Biochemist: A glutamate on a target loop stands out at this site: it pairs its backbone with the binder's and has both a positive and a negative binder side chain nearby. The target is a bacterial FAS1 domain-containing protein, and its partner is a 64-residue minibinder with an opening loop and two helices.

The target sequence is: MLKRIAKVFTFIIAAVTFSTIAHANHHGMKKDIVDVAVENGSFTTLVAAVKAGGLVDTLKGEGPFTVFAPTDEAFAKLPEGTVEMLLKPENKDKLVAILTYHVVAGKVMAADVVTIDSAATVQGGMLAVSTNGEMVMINDAKVVAADVKASNGVIHVIDTVLMPK

The starting binder is: SPGGSFALFSEETLEDLIREVRRRLRRALRAGPSREERRKAARYRDMIRAAERELREKRRARAQ

Computed backbone of the complex, before any changes:
């Protein structure tokens, strides 16, 4: 009698544990694109720009979004004073145009990126995509990390700021 | 940053890229032998080879 009860109890525990693990994996991605960028520590200039552009709530939206995120090193390649100029309130429209040029609506994974020639941005301009050997370029920017997952999209890390024409 | 993009990608990104590009290669081969589809297939084979080389290098380095 006790041995039969113990077998049923063990089976129930195993089934509950399996279901819990599956649900946790399904719901484990709680950090949106903005949260991921803030946490990373390599995107302090981008985060400041997103805040100044008033795009925090937009990028925390449902998405999905694909963000080509320039590192702080990428911003440092800009002419001296460029970031300070863009962060001025009178330049907010230009800042928003630049920031939304880094955003593609939809979830474009690295495997999709390497198979397309162009992508339309939220700003409205096109990004040119080229893959030559092992190099993945977005306009003049090299992709240096890809498929950084967020709850509402994906981040691809680039080494150069994308500038609309 | 020296080297190509694939050398900088994580093992997980390279694994996912190889899997998806192989799927696209199979589609290109099923579409028939047009010049366009042959060019796609050749491009996809080159991407897979490059990504597999980088994945092998990352696995070797991790085992050390």
């Amino acid at each position: 009698m006790l041995k039969r009860i113990a077998k049923v109890f063990t089976f129930i525990i195993a089934a509950v544990t399996f279901s819990t693990i599956a649900h946790a994996n399904h719901h484990g991605m709680k950090k949106d694109i903005v949260d991921v960028a803030v946490e990373n520590g390599s995107f302090t200039t981008l985060v400041a720009a997103v805040k100044a552009g008033g795009l925090v709530d937009t990028l925390k939206g449902e998405g999905p979004f694909t963000v080509f995120a320039p590192t702080d090193e990428a911003f440092a390649k800009l002419p001296e004073g460029t970031v300070e100029m863009l962060l001025k309130p009178e330049n907010k429209d230009k800042l928003v145009a630049i920031l939304t040029y880094h955003v593609v609506a939809g979830k474009v994974m690295a495997a999709d990126v390497v198979t397309i020639d162009s992508a339309a941005t939220v700003q409205g301009g096109m990004l040119a995509v080229s893959t030559n050997g092992e190099m993945v370029m977005i306009n003049d920017a090299k992709v240096v990390a890809a498929d950084v997952k967020a709850s509402n999209g994906v981040i691809h890390v680039i080494d150069t700021v994308l500038m609309p024409k | 940053s020296p080297g190509g993009s694939f050398a900088l990608f994580s093992e997980e990104t390279l694994e996912d890229l190889i899997r998806e590009v192989r799927r696209r290669l199979r589609r290109a081969l099923r579409a028939g032998p047009s010049r366009e589809e042959r060019r796609k297939a050749a491009r996809y084979r080159d991407m897979i080879r490059a990504a597999e080389r980088e994945l092998r290098e990352k696995r070797r380095a991790r085992a050390q």

Structural biologist: Every structure and effect on binding here is computed, not measured. Each mutant is compared with the baseline, the best design so far.

Biochemist: In the binder's loop, F9 rests against target V143, A145 and A146. What does F9W do to the strength of the complex?

Structural biologist: Nothing notable is predicted, so F9 stays. Tryptophan keeps those partners and also reaches target A110 and V136, but its neighbours shift, with binder L8 leaving target V144. The gains and losses probably cancel.

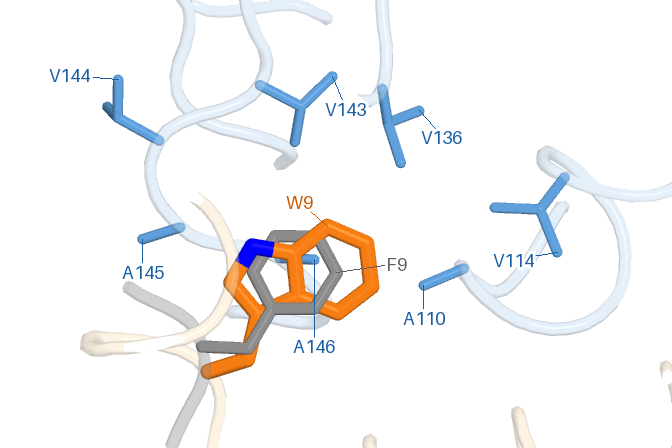
F9W near target A110, V136, V143, A145 and A146, with the old side chain gray, the new one orange and target residues blue. Throughout, dashed lines are the polar contacts of just the one model drawn; some don't hold up in repeat predictions, and the text doesn't count them.

Biochemist: T13, in the binder's first helix, touches target A146 and hydrogen-bonds to its backbone. Can you tell me whether T13M helps or damages the interface?

Structural biologist: Predicted binding suffers badly. The mutant has no reliable placement, so its contacts are unknown. Methionine lacks the hydroxyl and may be too long for this spot.

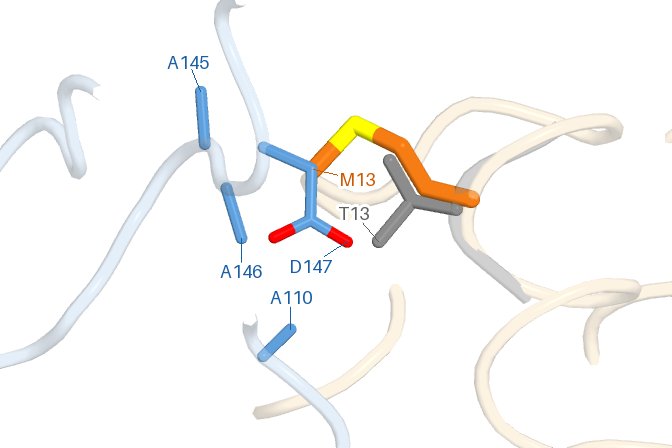
T13M laid onto the baseline's pose, near target A145, A146 and D147.

Biochemist: Binder loop residue S5 lies against target M135 and V136 and hydrogen-bonds to the backbone of E134, V136 and V143. Could S5T give a tighter hold?

Structural biologist: No, a far looser hold is predicted, with no trustworthy bound arrangement. Threonine keeps the hydroxyl, so I suspect its extra methyl group doesn't fit where the chains run so close.

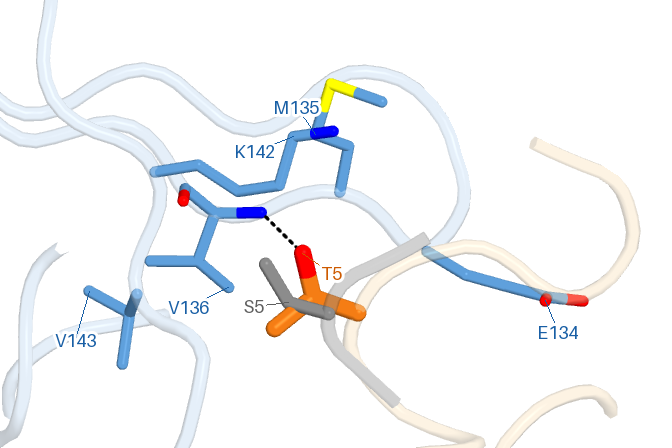
S5T beside target E134, M135, V136 and V143.

Biochemist: M47, in the binder's second helix, contacts target V114 and T131. I'm deciding whether to order M47I. Does it bind better or worse than the baseline?

Structural biologist: Far better in the prediction, and it becomes the baseline. I47 keeps V114 and gives up T131. Binder F6 now reaches target V114, binder R43 forms a salt bridge with target D117, and binder R24 trades packing against target T115 for a hydrogen bond to the A111 backbone. A shorter, branched side chain may let the helices settle closer.

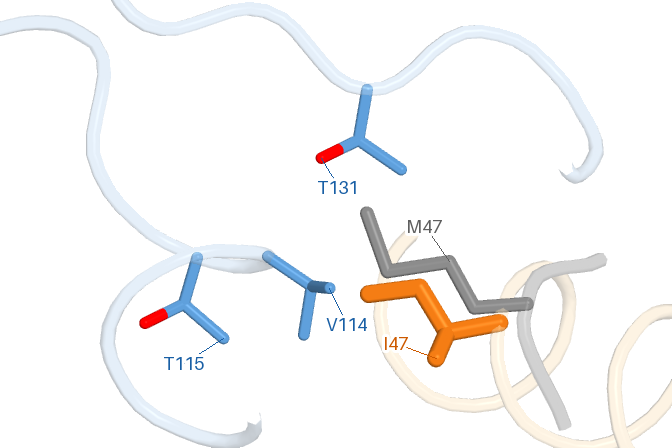
M47I with target V114, T115 and T131.

Biochemist: Besides that hydrogen bond, R24 on the first helix leans on target A111 and D112 and forms a salt bridge with D112. Would you class binding with R24A as increased, decreased or unchanged?

Structural biologist: Sharply decreased, as modelled. Alanine makes no lasting contact, binder F6 loses target V114, and binder L17 loses target A110 and A111. The charge pair probably helps seat the surrounding hydrophobic contacts.

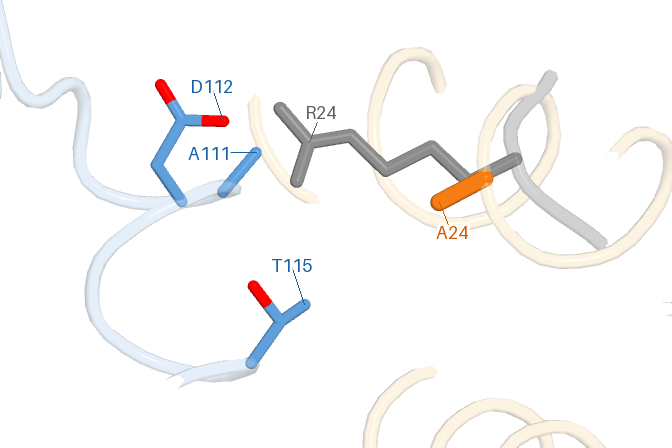
R24A opposite target A111, D112 and T115.

Biochemist: Back to binder I47, which sits against target V114. How does I47V affect the complex's strength?

Structural biologist: There is little computed difference, so I47 stays. Valine also reaches V114, which suggests that either compact, branched side chain is enough.

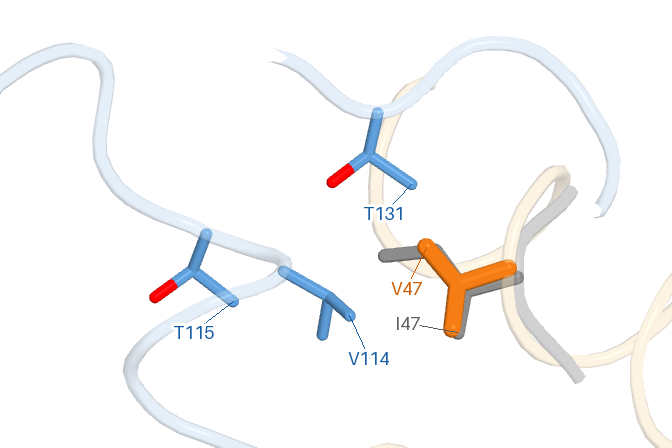
I47V near target V114, T115 and T131.

Biochemist: V21, on the binder's first helix, touches target A111. Does V21A harm or benefit the interface?

Structural biologist: Binding is expected to suffer. Alanine only grazes A111, binder R24 loses its hydrogen bond there, and binder F6 comes away from target V114 and V136. Valine's bulk seems to support the packing around it.

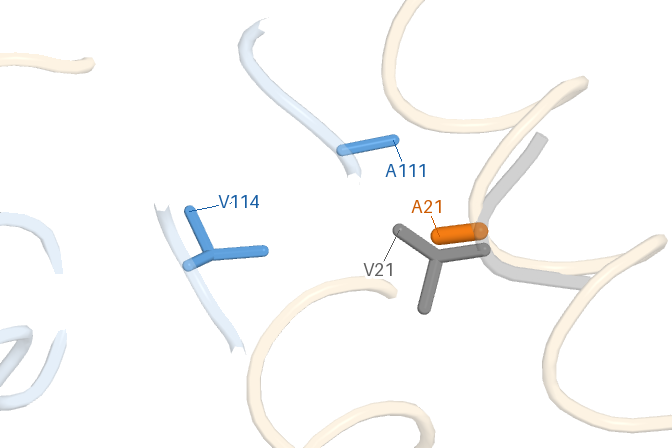
V21A beside target A111 and V114.

Biochemist: Its binder neighbour E20 also rests on target A111. Could E20L tighten the grip?

Structural biologist: No, the modelled grip is much looser. Leucine still touches A111, but binder L17 loses target A110, and binder R24 loses its bond to the A111 backbone. Those changes don't fully explain so large a drop.

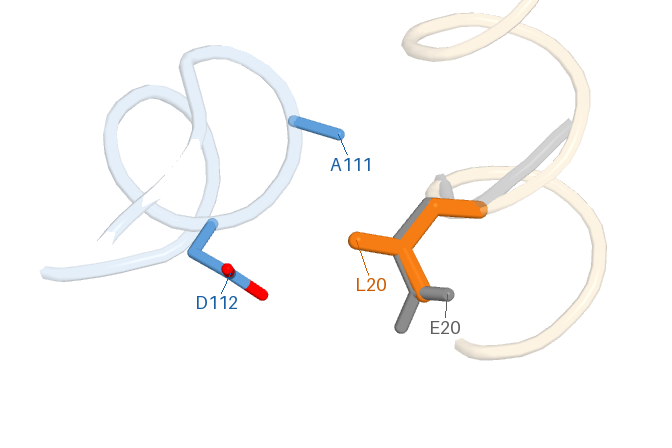
E20L near target A111 and D112, with the old binder laid onto the new pose.

Biochemist: Suppose I order T13W, replacing the binder threonine that touches and hydrogen-bonds to target A146. Should I expect better or worse binding?

Structural biologist: Far worse, by the prediction, and no dependable complex emerges. The indole is probably too bulky to lie so near the target's backbone.

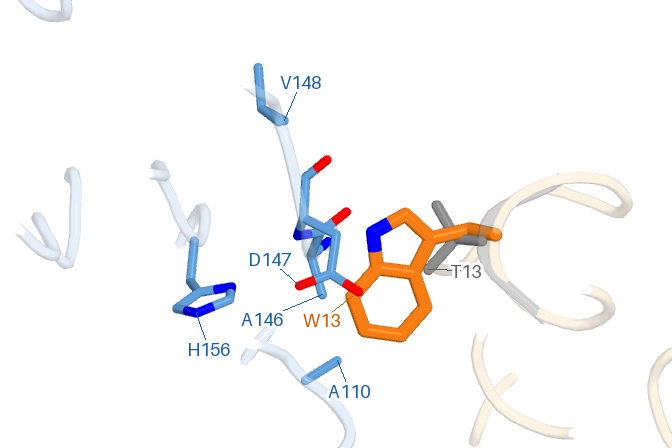
T13W laid onto the baseline's pose, near target A146, D147, V148 and H156.

Biochemist: And T13Y, at that same contact with target A146: is binding increased, decreased or unchanged?

Structural biologist: Predicted binding is greatly decreased, and the binder's position is again uncertain. Tyrosine has a hydroxyl, but at the far end of a ring, where it presumably cannot stand in for threonine's.

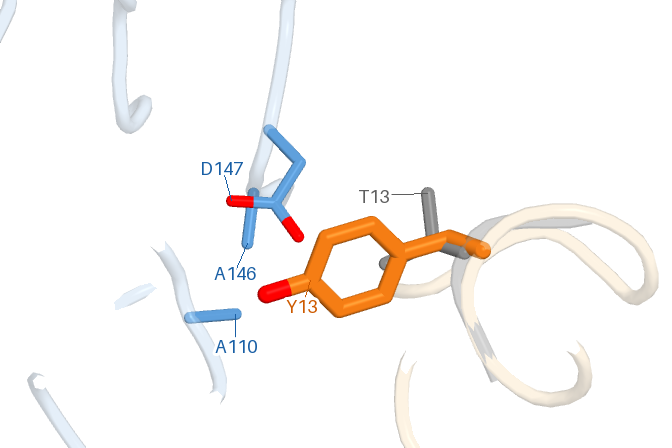
T13Y laid onto the baseline's pose, near target A110, A146 and D147.

Biochemist: Binder R24 contacts target A111, bonds to its backbone and pairs with D112. What does R24K do to the strength of the complex?

Structural biologist: It strengthens the modelled complex and joins M47I in the baseline. Lysine loses the backbone bond but keeps the salt bridge and lies against target A111 and T115. Binder R43 gains hydrogen bonds to the target backbone at T115 and I116, while binder L17 leaves A111. Together with R24A, this suggests that a positive charge reaching D112 is what matters.

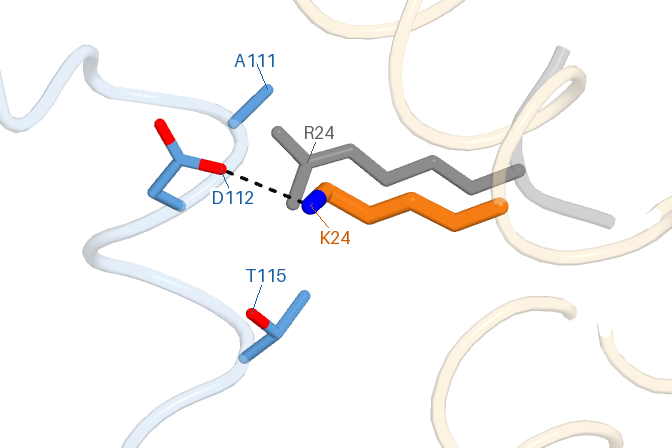
R24K with target A111, D112 and T115.

Biochemist: R43, on the binder's second helix, now bonds to the backbone of target V114, T115 and I116, rests on T115 and pairs with D117. Can you say whether R43L helps or hurts?

Structural biologist: It hurts predicted binding. Leucine only brushes V114 and T115, although binder L17 regains target A111. The likely cost is that leucine offers neither side-chain hydrogen bonds nor a charge to this polar edge.

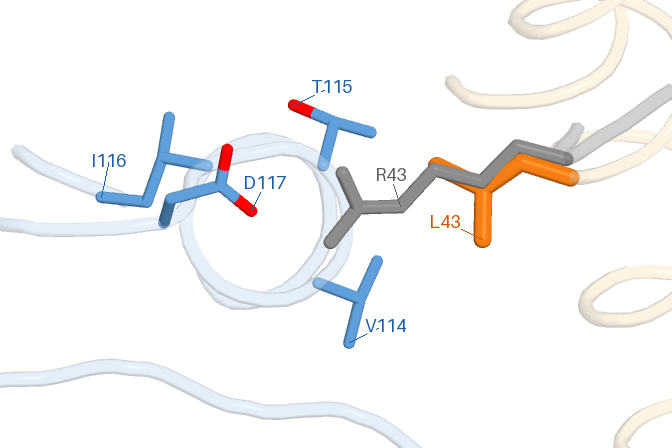
R43L beside target V114, T115, I116 and D117.

Biochemist: Binder loop residue F6 nestles against target V114, E134 and V136, and its backbone bonds to that of E134. Could F6Y hold more tightly?

Structural biologist: No, the computed hold stays similar, and F6 is kept. Tyrosine makes the same contacts, so the ring appears to do the work while the hydroxyl is simply tolerated.

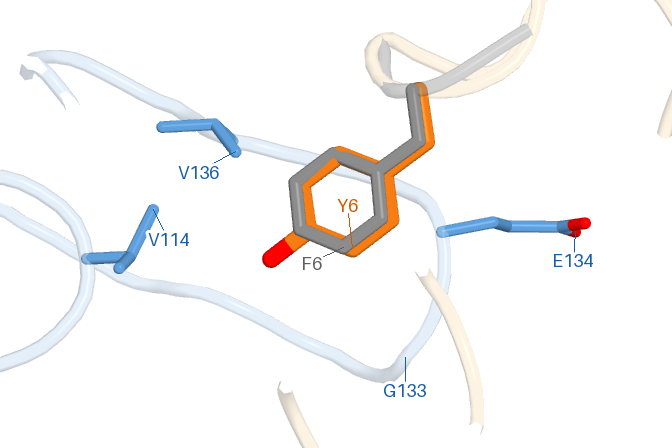
F6Y among target V114, G133, E134 and V136.

Biochemist: E54, on the binder's second helix, sits near the like charge of target E134. If I order E54V, is it better or worse than the baseline?

Structural biologist: Better; predicted binding improves, and the mutation is carried forward with M47I+R24K. Valine lies against E134, probably replacing repulsion with a modest packing contact.

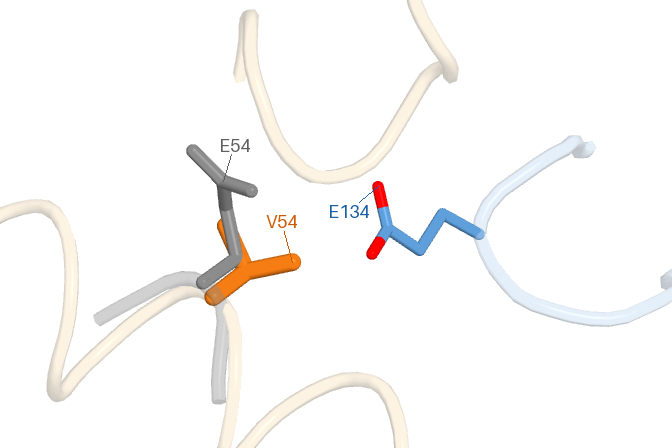
E54V next to target E134.

Biochemist: L17, on the binder's first helix, contacts target A110 and V114. How would you classify the effect of L17I on binding?

Structural biologist: Essentially unchanged in the prediction, so L17 stays. Isoleucine keeps both partners and adds target A111. Binder E12 gains a salt bridge with target K149, but binder D16 nears the like charge of target D147, and binder T13 and V21 lose packing. These shifts plausibly offset one another.

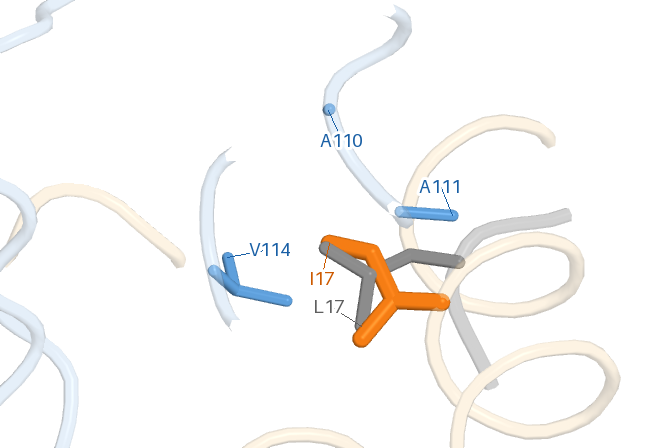
L17I with target A110, A111 and V114.

Biochemist: Returning to binder F6, against target V114, E134 and V136, what does F6S do to the complex?

Structural biologist: It is predicted to weaken it greatly, leaving no convincing bound position. Since tyrosine is tolerated, the likely cause is the loss of the ring covering those valines.

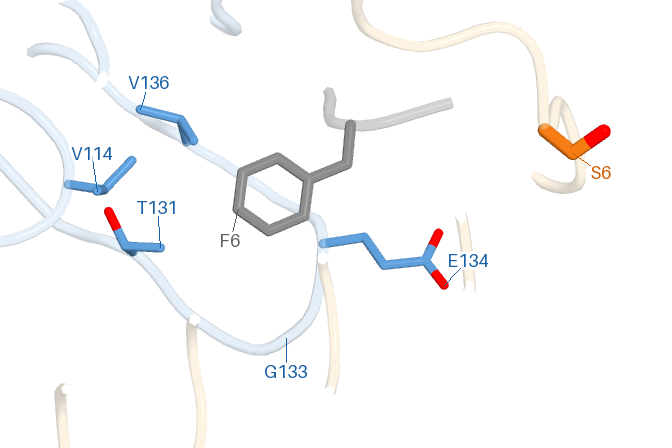
F6S laid onto the baseline's pose, near target V114, E134 and V136.

Biochemist: Which design comes out best overall?

Structural biologist: R24K+M47I+E54V, which is predicted to bind far better than the start and has a confidently modelled interface.

Its sequence is: SPGGSFALFSEETLEDLIREVRRKLRRALRAGPSREERRKAARYRDIIRAAERVLREKRRARAQ

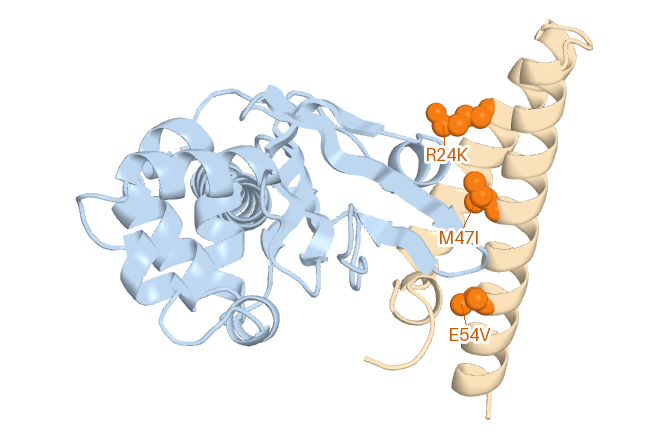
The whole final complex, with the target pale blue, the binder pale orange and the R24K+M47I+E54V side chains as orange spheres.

Biochemist: So what does this target want from a binder?

Structural biologist: The predictions favor small polar residues where the binder meets the target's backbone: serine at binder position 5, by target V136 and V143, and threonine at 13, by target A146. Around target A110, A111 and V114 they favor hydrophobic cover from the binder, with an aromatic ring at 6, leucine or isoleucine at 17, valine at 21, and isoleucine or valine rather than methionine at 47. Either phenylalanine or tryptophan serves at 9.

The target's acidic residues call for matching chemistry: a positive charge at binder position 24 for D112, preferably lysine, arginine at 43 for D117 and the nearby backbone, and valine rather than glutamate at 54, beside E134. On the binder, the predictions argue against adding bulk at 5 or 13, shrinking 6 or 21, removing the charge at 24 or 43, and replacing E20 with leucine.